The binder covers a surface of urease subunit beta from Acetivibrio thermocellus that combines an exposed strand, a loop bearing histidine and tyrosine, and a patch of arginines.

Target sequence: MIPGEYIIKNEFITLNDGRRTLNIKVSNTGDRPVQVGSHYHFFEVNRYLEFDRKSAFGMRLDIPSGTAVRFEPGEEKTVQLVEIGGSREIYGLNDLTCGPLDREDLSNVFKKAKELGFKGVE

Starting 68-residue minibinder: MRIEVEVFDGIVAVAFLEGDDEVIVQLNLEGKESAEEVVEVRFNGRSYRFRIVARHVDGRIVVSVERQ

Folding the sequences together gives this model.
Amino acid sequence: MIPGEYIIKNEFITLNDGRRTLNIKVSNTGDRPVQVGSHYHFFEVNRYLEFDRKSAFGMRLDIPSGTAVRFEPGEEKTVQLVEIGGSREIYGLNDLTCGPLDREDLSNVFKKAKELGFKGVE
Amino acid sequence: MRIEVEVFDGIVAVAFLEGDDEVIVQLNLEGKESAEEVVEVRFNGRSYRFRIVARHVDGRIVVSVERQ
């Protein structure tokens, strides 16, 4: 048994702090550069960024606080996401997600995102 | 408690941070003059209420975070 190693029975590998991470490929299908800040709820980022958006629900970029990743038009690159910690509550004007991330019926959130043209909701 | 504000491409994110705890408020000002949100932040059994207002002012985005 190796010290510092965790065994997860079912669904994720927890490394050190109990938060899941995800490497995700993102394509900017729009015609303008897009910047995504360290504190942005990744599920709700610019609709022309195409990625497995459902997998990003409740996650943010795993980058230093106050920094951002820039996606040039037509660019495709992989970024690492990390779960938003603590209370896991998001409030925003896109009206896609309001309140607790863990207790919300997500089917309506995903349906609304698809209807509004957020790419990668499938 | 720390409060961090990020503004990129007309999107405002206000993060309320304590240790590993995070509460995120996002305001989208694209095509809007202003945006507002009221949030309750709970850290370590203490509850705080904030009003966040973001507005375009003289070509800038001005963000205010006021405890209620």

The binder's third strand pairs with the target backbone from E89 to L93, while its first and second strands cover the loop around target H39 and Y40. All structures and mutation effects here come from computational prediction, not measurement. Each design mutates the parent, meaning the best binder so far.

What does Q26S do in the binder's third strand?

Predicted binding is improved, and Q26S is carried forward. Serine gives up glutamine's hydrogen bond to the backbone of target H41, but keeps the backbone pairing with target Y91 and L93 and rests against the latter. A shorter side chain may let the strands sit together more comfortably.

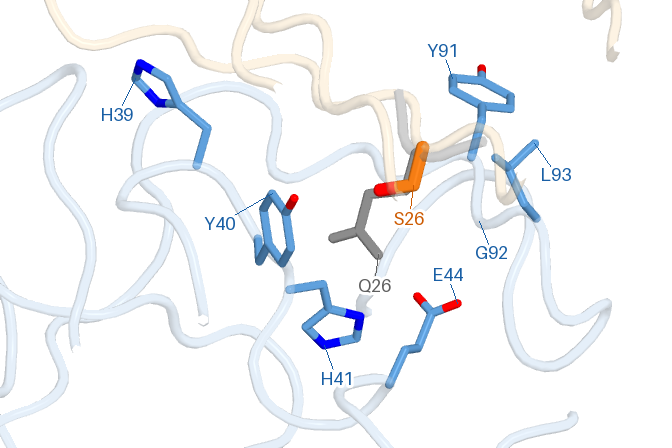
Q26S, with the old side chain in gray, the new in orange, and target residues including H41, Y91 and L93 in blue. Dashes in these pictures mark polar contacts in a single prediction; a bond that most other predictions lack is treated as absent in the text.

How does I11M/L27K/N44D fare?

It greatly underperforms the parent in silico. Binder I11 lay against target Y40 and made a backbone hydrogen bond with it, while L27 and the loop residue N44 had no steady contacts. The new design cannot be placed reliably, so its contacts offer no explanation.

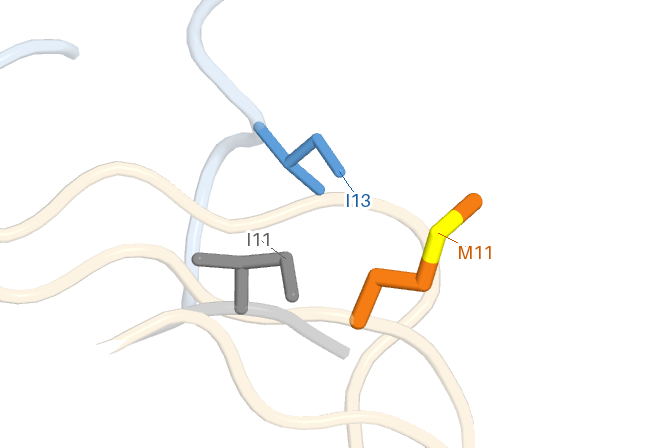
I11M, with the parent laid onto the new pose and target I13 drawn.

What about E6N/D21S/E40L?

Predicted binding is sharply reduced, and no dependable pose emerges. In the parent, first-strand E6 hydrogen-bonds to the backbone of target S38, H39 and G66, D21 touches target G86, and E40 grazes target E89 and Y91. Shorter, neutral asparagine may be unable to sustain the E6 network, though the other mutations could share the blame.

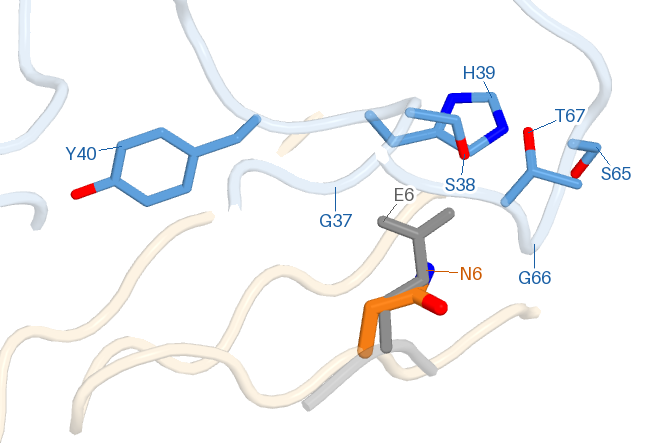
E6N beside target S38, H39 and G66.

What happens with I11M/L27K/Q68I?

This design outperforms in silico and becomes the parent. Second-strand M11 loses isoleucine's backbone hydrogen bond but reaches target V36 and V45 as well as Y40, a hydrophobic patch that plausibly suits a long, flexible side chain. Third-strand K27 gains contact with target L93 and N94, including a hydrogen bond to the L93 backbone. The binder's last residue stays off the interface, so the contacts do not explain why I11M/L27K fares so differently with Q68I than with N44D.

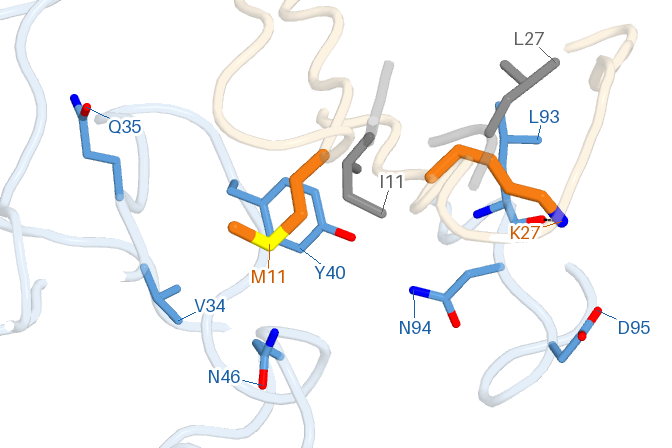
I11M and L27K with target Y40, N46, L93 and N94.

Does H56R/V57E/S64D make a difference?

Predicted binding is essentially unchanged, and the parent stays. These mutations put charges on the fifth and sixth strands, where neither old nor new residues steadily touch the target. Elsewhere, binder E6 gains contact with target G66 while M11 loses target V45.

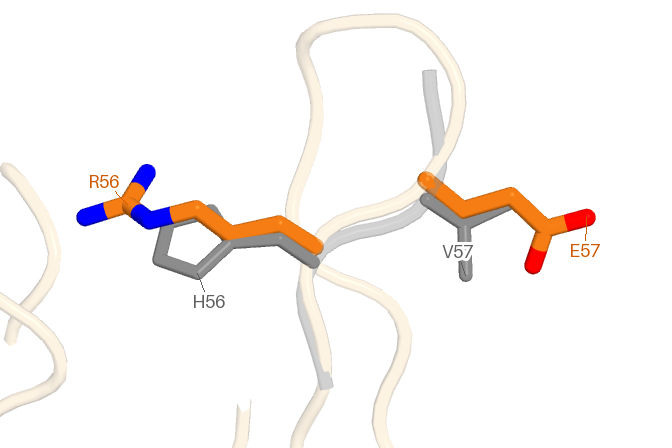
H56R and V57E, with no target residue close enough to draw.

And V57E alone?

It performs about as well as the parent in silico and is not kept. Neither valine nor glutamate engages the target, which probably explains why trading a hydrophobic side chain for an acidic one matters so little.

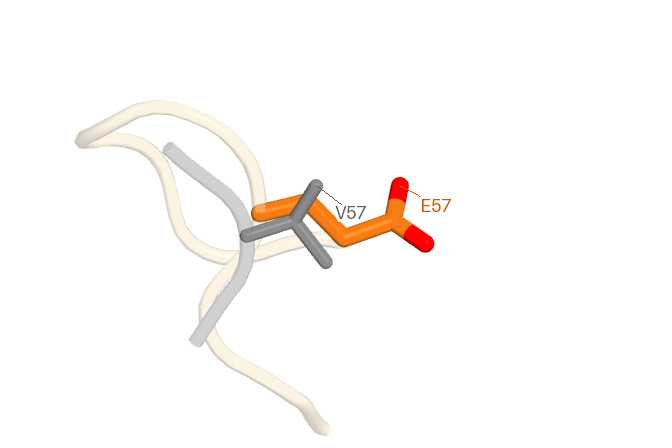
V57E, with no target residue in drawing range.

Where does G10D/N44D/S64D lead?

It leaves predicted binding about the same, so the parent is retained. The aspartates sit in binder loops and the sixth strand and, like the residues they replace, find no steady partner on the target.

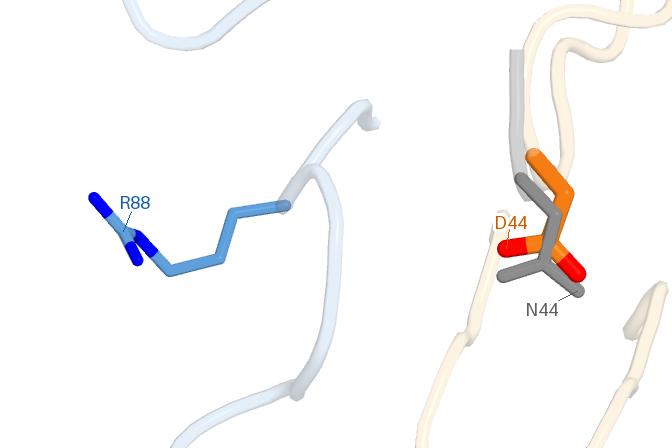
N44D and target R88.

What is the effect of R2D/D20Q/E40L?

Predicted binding is greatly reduced. Binder position 2 remains out of contact, and Q20 preserves the backbone hydrogen bond that D20 made with target R19, although it removes a negative charge near that arginine. Fourth-strand E40 had a backbone hydrogen bond to target Y91, whereas L40 only brushes target E89 and Y91. Both designs with E40L have fallen steeply, which casts suspicion on leucine here without isolating it.

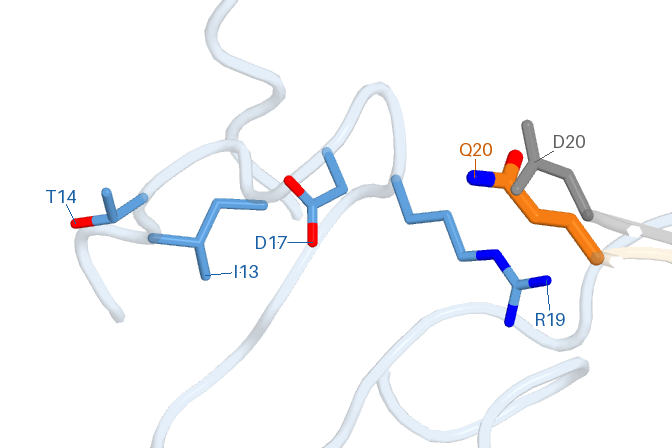
D20Q near target D17 and R19.

How does L17F compare?

It underperforms the parent in silico. Second-strand leucine scarcely reached target H39, and phenylalanine now lies against it. However, binder M11 loses target V36 and V45, K27 loses target N94, and the binder's N-terminus picks up new contacts. The bulkier ring may shift the binder at the expense of more useful interactions.

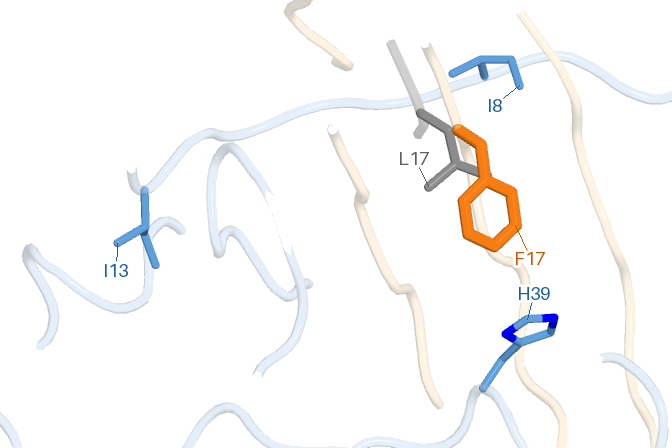
L17F with target I8, I13 and H39.

What comes of M11L/A13T/S26D?

A large reduction in predicted binding follows, and the binder's placement becomes uncertain. In the parent, all these positions touch target Y40, with A13 also against target H39 and S26 hydrogen-bonded to the target H41 backbone. Branched threonine may crowd the loop, aspartate may bury a charge, and leucine may lack methionine's reach, but their effects cannot be separated.

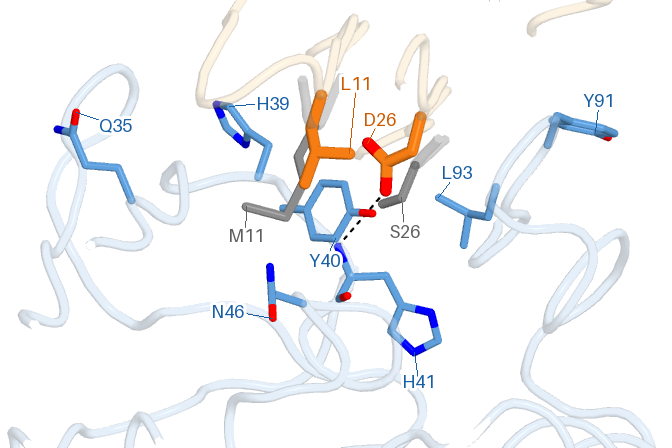
S26D and M11L with target H39, Y40, H41 and L93.

What does A13S/S26Q/K27M do?

It underperforms by a wide margin in silico, with no trustworthy pose to inspect. Serine adds polarity where alanine met the rings of target H39 and Y40. Glutamine reverses the earlier favorable Q26S, and methionine replaces a lysine that touched target L93 and N94. Any of these could contribute.

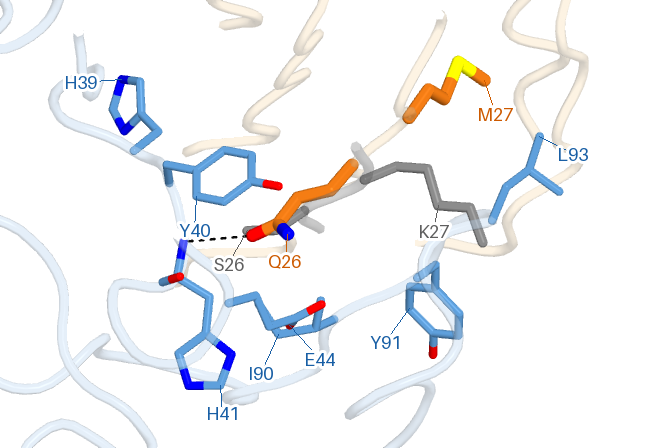
S26Q and K27M with target H41, Y91 and L93.

How about I3W/V12I/D21E?

Predicted binding is reduced. Binder position 3 still lacks steady contact, and position 12 still only skims target Y40. Unlike the parent's aspartate, E21 reaches target G86 and hydrogen-bonds to the target S87 backbone. Yet binder V23 loses contact with target Y91, and I24 loses its backbone pairing with that residue, suggesting that the third strand is less well seated.

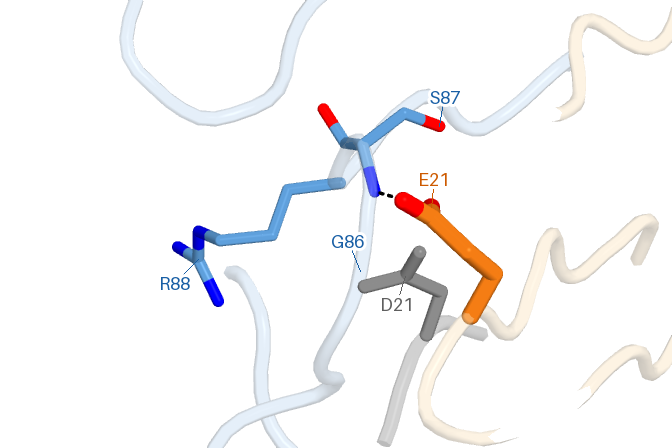
D21E beside target G86, S87 and R88.

What results from G10D/H56R/S64D?

Predicted binding is improved, making this the new parent. None of these positions, in a loop and the fifth and sixth strands, steadily contacts the target before or after, and each mutation has appeared in a design with unchanged predicted binding. Some interactions even disappear, including a salt bridge between binder R42 and target E89. The contacts do not explain the gain.

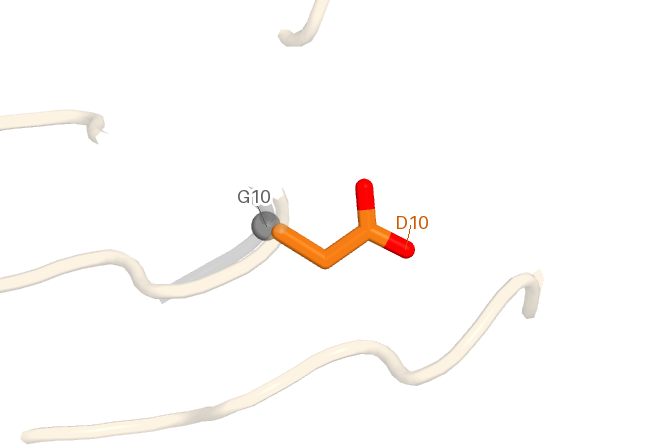
G10D, with no target residue near enough to show.

What does N44D do on its own?

Predicted binding is effectively unchanged, and the mutation is not kept. This loop position remains free of steady contacts, while binder V25 and K27 regain target L93 and N94, respectively. N44D is thus tolerated in this parent, making it hard to blame alone for the steep drop with I11M/L27K/N44D.

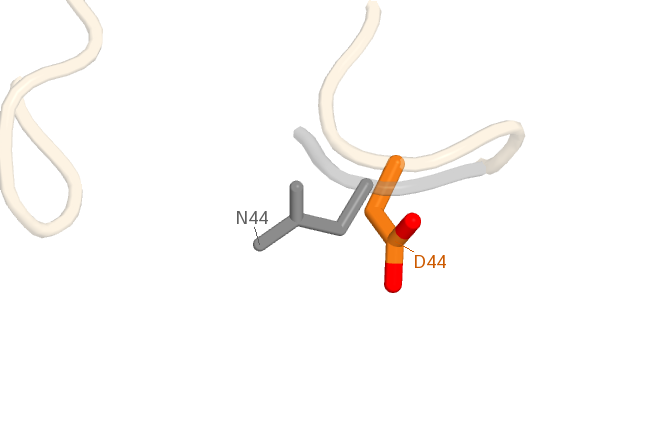
N44D, with no target residue close enough to appear.

How does M11H/A13S/V38T perform?

It falls far below the parent in silico. H11 keeps methionine's contacts with target Y40 and N46 but loses target V36 and V45, consistent with a polar ring suiting those valines poorly. S13 still meets target H39 and Y40, perhaps at the cost of burying a hydroxyl, and fourth-strand T38 gains only a glancing contact with target Y91. No single mutation can be held responsible.

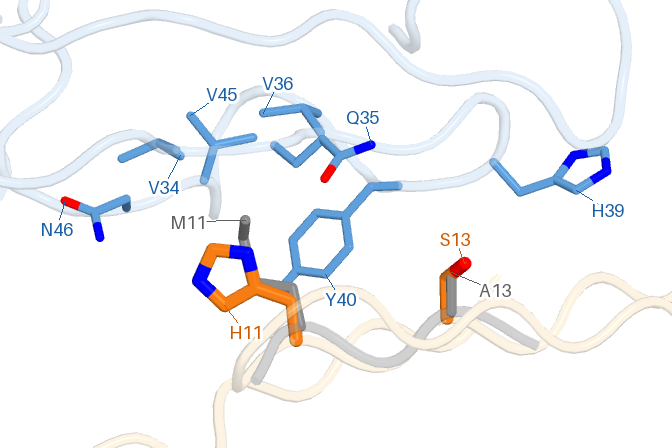
M11H and A13S with target V36, H39, Y40 and V45.

The best design overall carries G10D/I11M/Q26S/L27K/H56R/S64D/Q68I. It far outperforms the starting binder in silico, and its interface is predicted with moderate confidence.

Final sequence: MRIEVEVFDDMVAVAFLEGDDEVIVSKNLEGKESAEEVVEVRFNGRSYRFRIVARRVDGRIVVDVERI

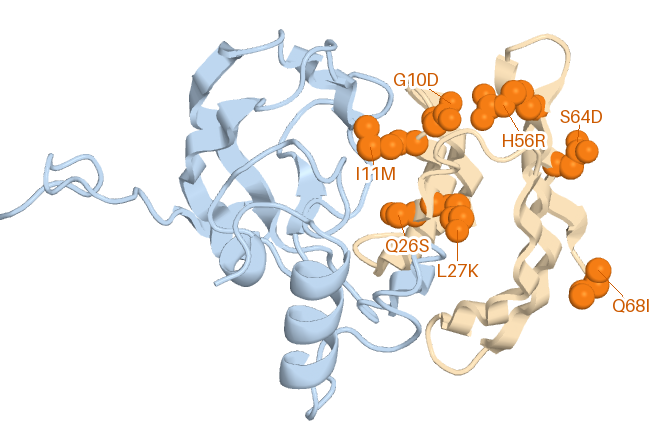
The final complex, with the target in pale blue, the binder in pale orange and side chains that differ from the start as orange spheres.

What does this target want from a binder?

The predictions favor a strand whose positions 22, 24 and 26 pair with the target backbone between G85 and L93. Binder E22 forms salt bridges with target R19 and R60, while hydrophobic V23, V25 and V39 meet target Y91. On the first strand, acidic E4 and E6 hydrogen-bond around target H39, and aromatic F8 lies against target Q35, G37 and A68. These side chains persist from the start, though none is tested alone.

The clearest preference is for small serine over glutamine at binder position 26. Evidence from combined mutations also favors flexible, hydrophobic methionine at 11, alanine at 13 and lysine at 27. The predictions argue against phenylalanine at 17 and, more tentatively, against larger or polar residues at 13, aspartate at 26, and replacing binder E6 or E40. An added contact appears to be worth little when the strand pairing or the hold on target V36 and V45 loosens with it.